# Side-chain swaps in an antibody Fv against a DUF86 domain-containing protein

The target was a DUF86 domain-containing protein from Bacteroidota.

Target sequence: MADDIKKFLQDILTCVVSIDIHLQNKRDYNLYTSNITIQRTVERELEIIGEAMNRVLLLKPDIEISFARIIVDLRNKVIHAYDAVNNDSIWKIIIKDIPILKAEVEALLKK

Starting Fv, numbered sequentially along each chain: VH: QVQLQQSGTELMRPGASVKISCKAFGYTSTSSFINWMKQRPGQGLDWIGYINEDYDLLTNNRKFKGKATLTVDRSSSTAYMELSSLTSEDSAVYYCARERKSRGAFAYWGQGTLVTVSA VL: DIVLTQSPTYLAVSLGQRATISCRASESLSDYDLLNVHWYQQKPGQPPKLLIYRLKVLQSGIPARFSGSGSRTDFTLTINPVETDDVATYYCQQFKNNIWTFGSGTKLEIK

Modelled complex:
Amino acid sequence: MADDIKKFLQDILTCVVSIDIHLQNKRDYNLYTSNITIQRTVERELEIIGEAMNRVLLLKPDIEISFARIIVDLRNKVIHAYDAVNNDSIWKIIIKDIPILKAEVEALLKK
Amino acid sequence: QVQLQQSGTELMRPGASVKISCKAFGYTSTSSFINWMKQRPGQGLDWIGYINEDYDLLTNNRKFKGKATLTVDRSSSTAYMELSSLTSEDSAVYYCARERKSRGAFAYWGQGTLVTVSA
Amino acid sequence: DIVLTQSPTYLAVSLGQRATISCRASESLSDYDLLNVHWYQQKPGQPPKLLIYRLKVLQSGIPARFSGSGSRTDFTLTINPVETDDVATYYCQQFKNNIWTFGSGTKLEIK
């Protein structure tokens, strides 16, 4: 695996771990929705993940990493719409997609 | 191995509405984005819009706003598109498609539903 | 909305020769936008079939004689060598600003 791809995959993993830390390693929906600082931080981490994912895909476009499109689509809606980012949609990403992404990235890095 | 099966041919009169179904079979790791396309005879593909039931995302092409309404019944794994106020310009084959799990290409297509609108 | 213009509209190629199909975008696409450039084949009475995704990646089950390339506004599908099974209409596709658009289409025939 090229060193540039490993770097971006490591950046993704770092951001995934950072999300867990900011959520205090809890699956507490009410904590997330009542705390704007946590929300802003998670949104930023997801944006960094999306950028790193795009860079991986540019270098190796046949790589199969799930859910990059969902993260980009959510970011685009925030940029081009006046509506706030939907906390329910972000929470679904955190609960469902981030663990899968973590496992996929860890598997790729072991090669 | 996702398979998409669409409802059958519709023969309609002007002014009516029609609802086309697209049922998914199989459960692989595919995207939940379901896209709809229109193709008039001998012509290219027009993208109508997409819906993603898992994240409550819906985007319609402005060209079809007020014409096409996209919904999903999660319990039956069936997506629907309703066309309202039909005219002869709505006579076409309509396709549903699901995207690849990682990035956007339409890898899985329904067989198409022919809608014919005649006086 | 981005308009994709394909050329030629009709292409006649001898068996065993190279076919080149061009697709031009009305706006320049960024490196990230190119990850959403895709190619489809459609035979009469059938739905389109994905050939090439992310500009240049061959879809599973598609012969290696199909290839894709391009940058910015100009994208190319190459079929080399052309076989009788390749008689079909070909469409390019792109995604930008949450809008999918398809190219105008190129009908390939055998001389």

All structures and binding effects described here came from computational prediction, not laboratory measurement.

## 1. Light-chain position 31

Following light-chain p.Asp31Asn, the complex showed impaired predicted binding. This CDR-L1 aspartate had rested against target Leu58. The swap removed a negative charge with little change in size, but no reliable pose emerged to explain the loss. The starting design remained the current lead.

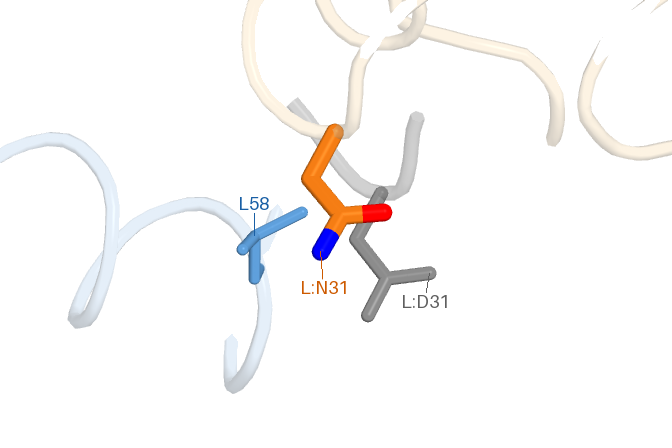
Light-chain p.Asp31Asn beside target Leu58, with the old side chain gray, the new one orange and target residues blue. The close-ups each come from a single predicted structure, whose polar contacts are dashed; only those that persist from model to model count as bonds in the text.

## 2. Heavy-chain positions 33 and 102, light-chain position 57

With heavy-chain p.Phe33Leu and p.Ser102Pro and light-chain p.Val57Gln, predicted affinity fell. On the heavy chain, Phe33 (CDR-H1) had lain against target Arg69 and Ile70, and Ser102 (CDR-H3) had hydrogen-bonded to target Glu64. Light-chain Val57 (CDR-L2) had touched target Pro61 and Asp62. The variant could not be placed confidently, and no single swap could be blamed.

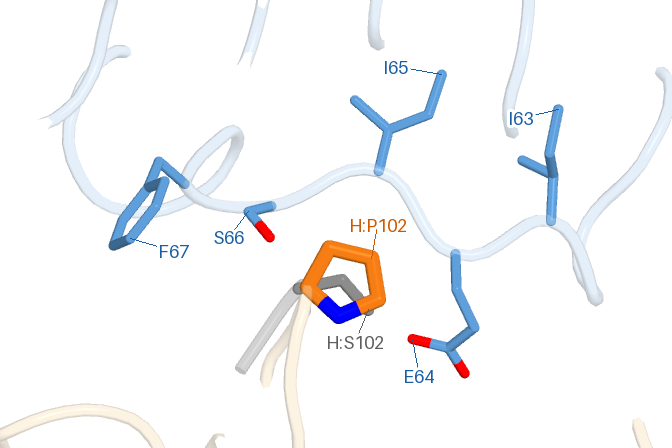
Heavy-chain p.Ser102Pro laid onto the earlier pose, with target Ile63 to Phe67.

## 3. Heavy-chain position 54

For heavy-chain p.Asp54Gln, predicted binding was essentially flat. This CDR-H2 aspartate had formed a salt bridge with target Lys96 and a backbone hydrogen bond to target Lys92; glutamine merely leaned against Lys96. Hydrogen bonds appeared from heavy-chain Tyr50 to target Asp73 and from light-chain Asn98 to target Asn76, perhaps compensating. The swap was not kept.

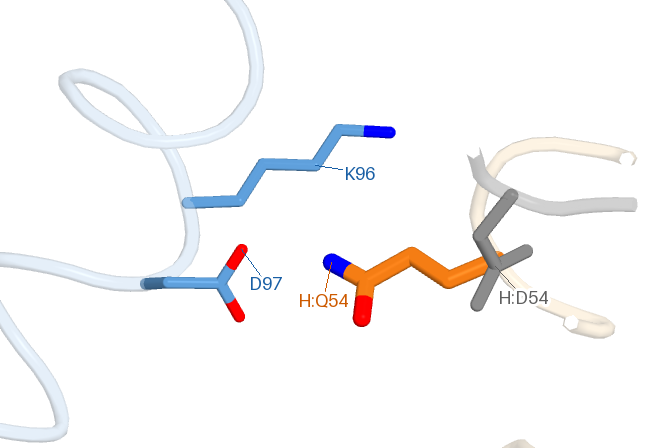
Heavy-chain p.Asp54Gln with target Lys96 and Asp97.

## 4. Heavy-chain position 102

After heavy-chain p.Ser102Asn, modelled binding was weaker. Serine's hydrogen bond to target Glu64 had no identifiable successor, since the variant's placement was uncertain. Asparagine can also hydrogen-bond, so its extra bulk may have been the difficulty.

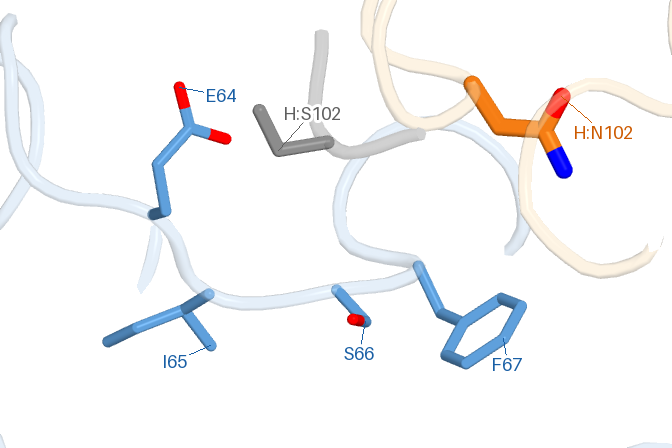
Heavy-chain p.Ser102Asn laid onto the earlier pose, with target Glu64 to Phe67.

## 5. Light-chain position 32

Light-chain p.Tyr32Lys modified the binder, and its predicted affinity fell sharply. The CDR-L1 tyrosine had hydrogen-bonded to target Glu51 and covered Glu51, Asn54 and Leu58. Lysine offered a charge complementary to the glutamate but yielded no dependable pose, suggesting that its slender chain could not replace a flat, hydrogen-bonding group.

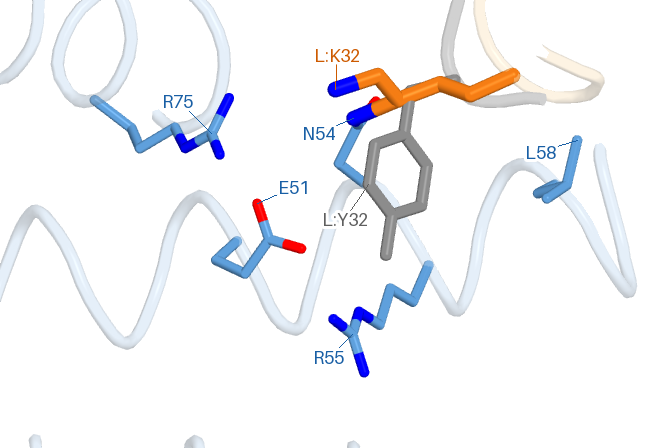
Light-chain p.Tyr32Lys with target Glu51, Asn54, Arg55, Leu58 and Arg75.

## 6. Heavy-chain positions 55 and 104, light-chain position 100

For heavy-chain p.Tyr55Glu and p.Gly104Lys with light-chain p.Trp100Pro, predicted binding was down. Heavy-chain Tyr55 (CDR-H2) had nestled against target Ile70, Lys92 and Ile93, hydrogen-bonding to Asp97 and, through its backbone, to Ser89. The other two residues, in CDR-H3 and CDR-L3, had only grazed target Arg69.

Glutamate near an aspartate, lysine near an arginine or a loop distorted by proline could each have been responsible. No trustworthy pose was available to distinguish them.

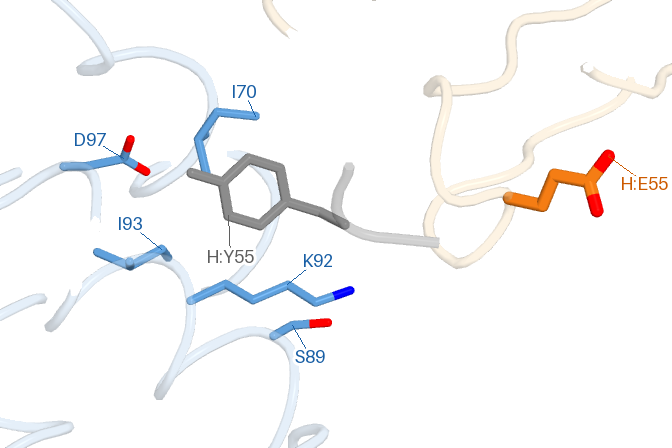
Heavy-chain p.Tyr55Glu laid onto the earlier pose, with target Ile70, Ser89, Lys92, Ile93 and Asp97.

## 7. Heavy-chain positions 33 and 102, light-chain position 32

Following heavy-chain p.Phe33Tyr and p.Ser102Gly and light-chain p.Tyr32Arg, the complex showed improved predicted binding. Heavy-chain Tyr33 stayed against target Arg69 and now reached Asp73, with a hydrogen bond that phenylalanine could not make. Heavy-chain Gly102 gave up the bond to target Glu64 and brushed Ile65, Ser66 and Arg69. Light-chain Arg32 formed a salt bridge with target Glu51 and lay against Asn54, its flat guanidinium perhaps fitting where lysine had not.

Hydrogen bonds from heavy-chain Tyr50 to target Asp73 and light-chain Asn98 to target Asn76 also appeared, while heavy-chain Tyr55 lost its bond to target Ser89. Credit could not be divided among the swaps, and all three entered the current lead.

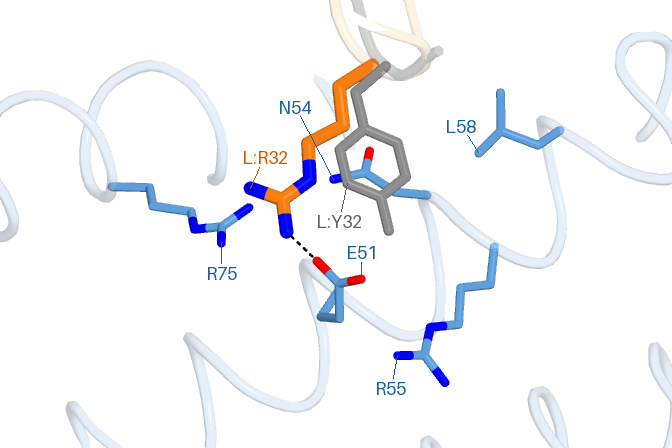
Light-chain p.Tyr32Arg with target Glu51, Asn54, Arg55, Leu58 and Arg75.

## 8. Heavy-chain position 102

With heavy-chain p.Gly102Pro, predicted affinity dropped steeply. Glycine had sat lightly against target Ile65, Ser66 and Arg69, whereas proline gave no convincing pose. Together with the asparagine result, this suggested that the loop needed a small residue here, and possibly a flexible backbone.

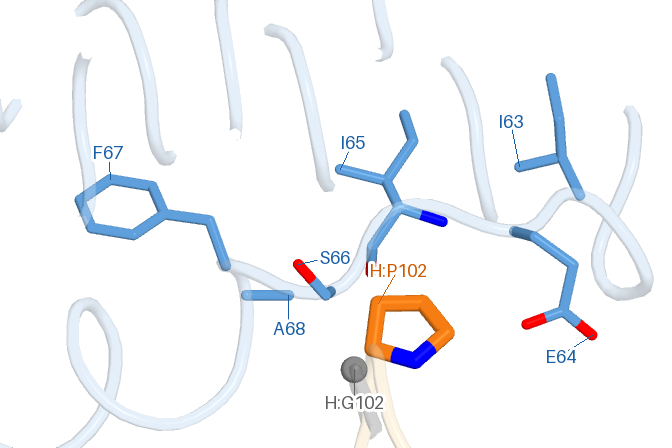
Heavy-chain p.Gly102Pro laid onto the earlier pose, with target Ile63 to Ala68.

## 9. Heavy-chain position 50

For heavy-chain p.Tyr50Arg, computed binding was far down. This CDR-H2 tyrosine had touched and hydrogen-bonded to target Asp73. Arginine could in principle pair with that aspartate, but might also be repelled by nearby target Arg69. The pose was too uncertain to confirm this.

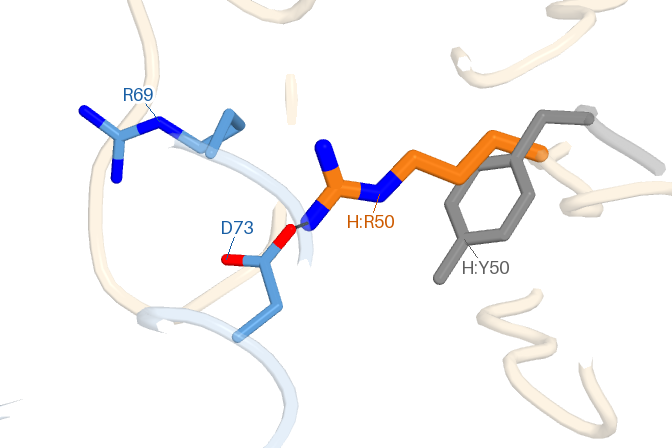
Heavy-chain p.Tyr50Arg with target Arg69 and Asp73.

## 10. Heavy-chain position 103

Following heavy-chain p.Arg103His, the complex showed greatly improved predicted binding. The CDR-H3 arginine had hydrogen-bonded to target Asn54, while histidine made no persistent target contact. Light-chain Arg54 gained contact with target Leu57, and heavy-chain Asp54 lost its backbone bond to target Lys92.

These contacts did not explain so large a gain, although removing a long, charged side chain may have eased crowding or the cost of burial. The variant became the current lead.

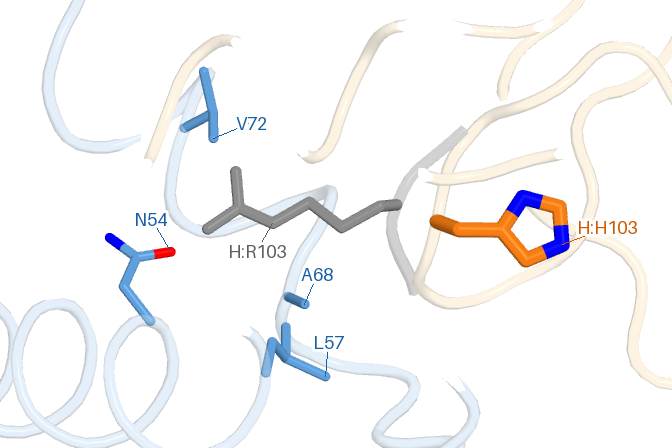
Heavy-chain p.Arg103His with target Asn54, Leu57, Ala68 and Val72.

## 11. Heavy-chain positions 33 and 52, light-chain position 35

With heavy-chain p.Tyr33Asn and p.Asn52Glu and light-chain p.Leu35Ile, predicted affinity fell substantially. Heavy-chain Asn33 only skimmed target Arg69 and lost the hydrogen bond to Asp73. Heavy-chain position 52 (CDR-H2) had no stable target contact before or after. Light-chain Ile35 (CDR-L1) lost leucine's hold on target Leu57 and Leu58.

The binder shifted, breaking the bond from heavy-chain Tyr50 to target Asp73. New contacts with target Asp62, Glu64 and Lys96 apparently did not compensate. The individual effects remained unresolved.

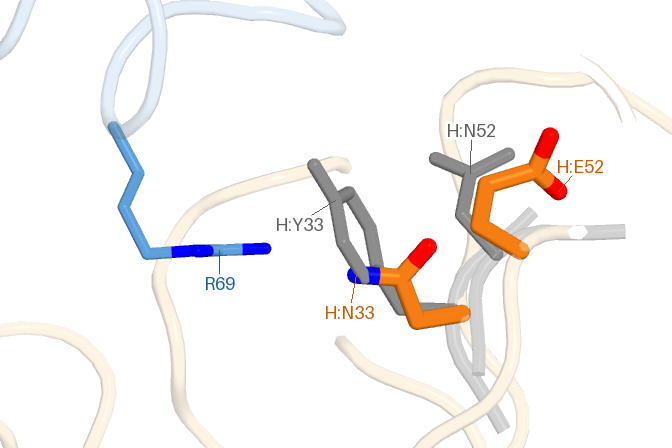
Heavy-chain p.Tyr33Asn and p.Asn52Glu near target Arg69, with the old binder laid onto the new pose.

## 12. Heavy-chain positions 33, 55 and 99

For heavy-chain p.Tyr33Leu, p.Tyr55Asn and p.Glu99Arg, predicted binding was sharply down. The two tyrosines had supplied broad packing and hydrogen bonds to target Asp73 and Asp97, respectively. Heavy-chain Glu99 (CDR-H3) had formed a salt bridge with target Arg69. Losing both rings and reversing that charge were plausible causes, but they were not separated, and no reliable pose was found.

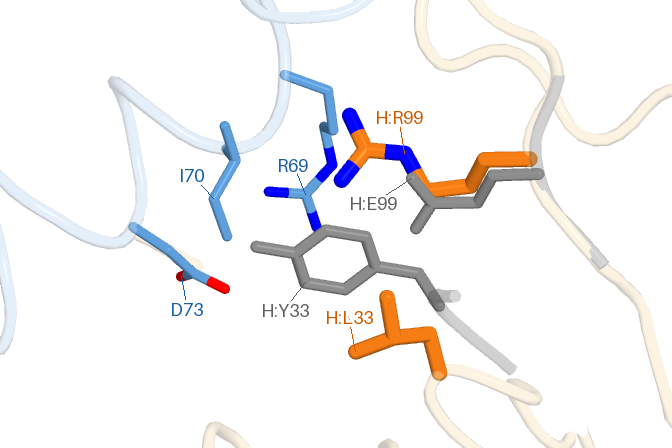
Heavy-chain p.Tyr33Leu and p.Glu99Arg laid onto the earlier pose, with target Arg69, Ile70 and Asp73.

## 13. Heavy-chain position 101

Following heavy-chain p.Lys101Arg, the complex showed impaired predicted binding. Both side chains at this CDR-H3 position were positive and both rested on target Ser66, so the contacts did not account for the decline.

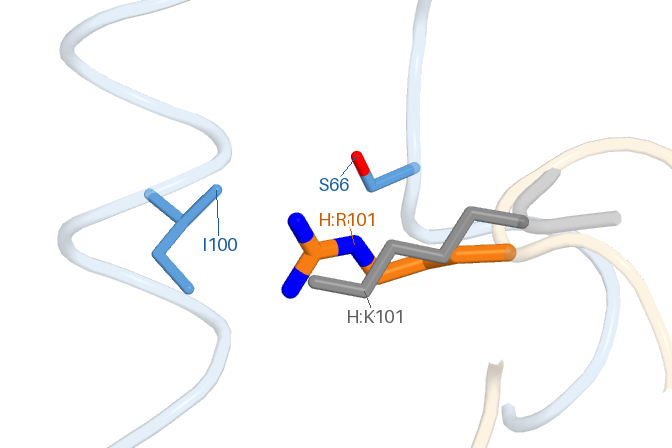
Heavy-chain p.Lys101Arg with target Ser66 and Ile100.

## 14. Heavy-chain position 33, light-chain positions 35 and 95

Heavy-chain p.Tyr33Phe was combined with light-chain p.Leu35Phe and p.Phe95Leu, and modelled affinity fell. Lacking the hydroxyl, heavy-chain Phe33 left target Arg69 and Asp73 for Phe67 and Ile70. Light-chain Phe35 lost contact with target Leu57 and Leu58, and light-chain Leu95 (CDR-L3) scarcely reached target Arg69, against which the ring had packed.

The pose moved, and heavy-chain Tyr50 and Asp54 lost their bonds to target Asp73 and Lys96. As in trial 11, changing heavy-chain Tyr33 and light-chain Leu35 accompanied a shift, suggesting that one or both helped position the binder.

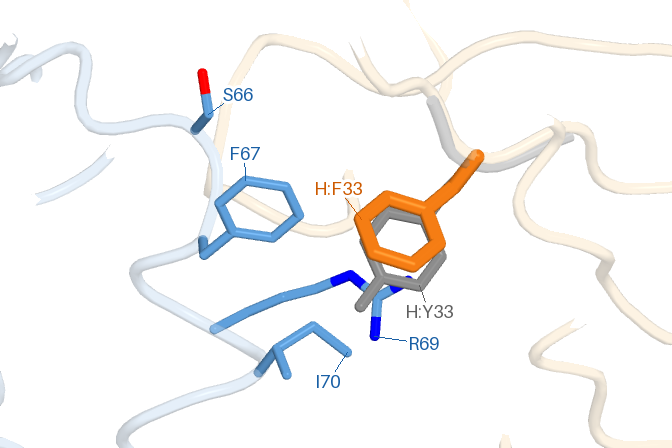
Heavy-chain p.Tyr33Phe with target Ser66, Phe67, Arg69 and Ile70, with the old binder laid onto the new pose.

## 15. Light-chain position 54

For light-chain p.Arg54Leu, predicted binding was down by a wide margin. This CDR-L2 arginine had lain against target Leu57 and Pro61 and hydrogen-bonded to the backbone of Pro61 and Ile63. Leucine kept only the Pro61 contact, probably lacking the reach and polarity for this loop. New contacts from heavy-chain Tyr55 to target Ser89 and heavy-chain His103 to target Leu57 did not appear to offset the loss.

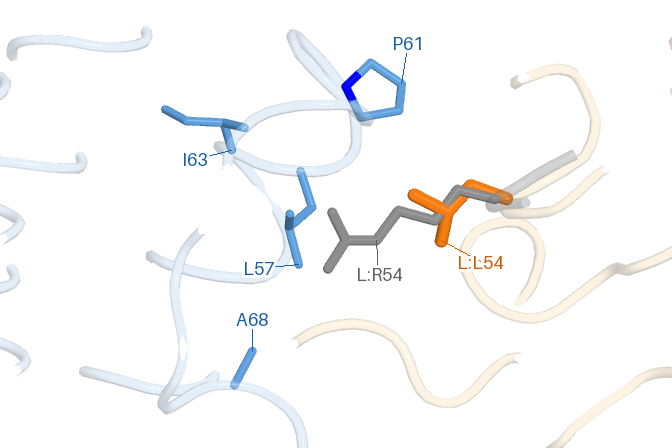
Light-chain p.Arg54Leu with target Leu57, Pro61, Ile63 and Ala68.

## 16. Light-chain position 95

After light-chain p.Phe95Tyr, the complex showed improved predicted binding. The ring stayed against target Arg69, while the tyrosine also reached Val72 and hydrogen-bonded to Asp73. Adding a hydroxyl while preserving the packing probably explained the gain.

Heavy-chain His103 now touched target Asp62 and hydrogen-bonded to Glu64 and the Ile63 backbone. Light-chain Arg54 lost both bonds to the target backbone, suggesting that they were not indispensable. The swap was kept.

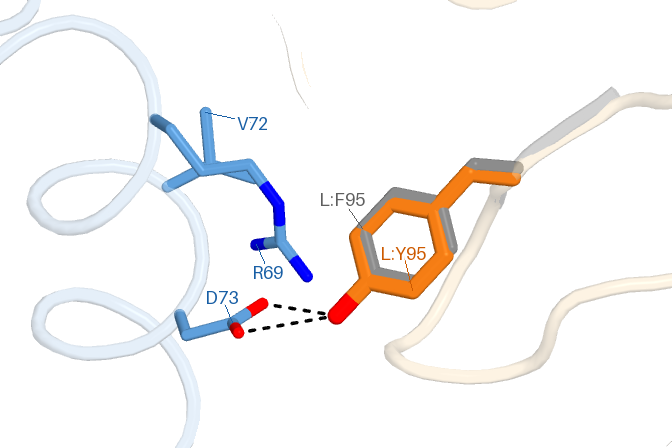
Light-chain p.Phe95Tyr with target Arg69, Val72 and Asp73.

## The final design

The best design carried heavy-chain p.Phe33Tyr, p.Ser102Gly and p.Arg103His with light-chain p.Tyr32Arg and p.Phe95Tyr. It had a confidently modelled interface and was predicted to bind far better than the starting Fv.

Final sequence: VH: QVQLQQSGTELMRPGASVKISCKAFGYTSTSSYINWMKQRPGQGLDWIGYINEDYDLLTNNRKFKGKATLTVDRSSSTAYMELSSLTSEDSAVYYCARERKGHGAFAYWGQGTLVTVSA VL: DIVLTQSPTYLAVSLGQRATISCRASESLSDRDLLNVHWYQQKPGQPPKLLIYRLKVLQSGIPARFSGSGSRTDFTLTINPVETDDVATYYCQQYKNNIWTFGSGTKLEIK

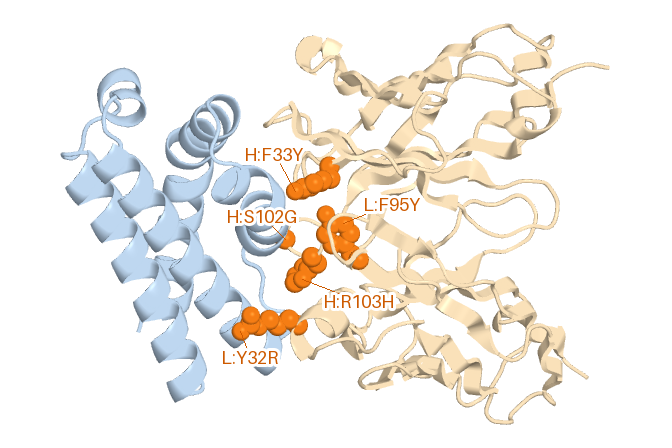
The final complex, with the target pale blue, the binder pale orange and side chains differing from the start as orange spheres.

## What the predictions favored

At target Arg69 and Asp73, the predictions favored tyrosines, which combine ring packing with hydrogen bonding. Heavy-chain Tyr33 and Tyr50 and light-chain Tyr95 all bonded to Asp73, as did light-chain Asn98, while heavy-chain Glu99 paired with Arg69. Single swaps supported Tyr50 and Tyr95; the evidence for Tyr33 and Glu99 came from combinations.

On one flank, heavy-chain Tyr55 covered target Ile70, Lys92 and Ile93, and heavy-chain Asp54 and Asp56 paired with target Lys96 and Lys92, although glutamine was tolerated at position 54. On the other, light-chain Arg32 met target Glu51, light-chain Leu35 covered target Leu57 and Leu58, and light-chain Arg54 lay along target Leu57 and Pro61. Near target Asp62 to Ser66, the favored heavy-chain loop carried Arg100 paired with target Glu64, Lys101, a small residue at 102 and histidine at 103.

The predictions disfavored proline or asparagine at heavy-chain 102, arginine at heavy-chain 50, 101 or 103, and light-chain Asn31, Lys32 or Leu54. Placing a positive charge near an acidic target residue was not sufficient, and the side chain's shape appeared to matter as well.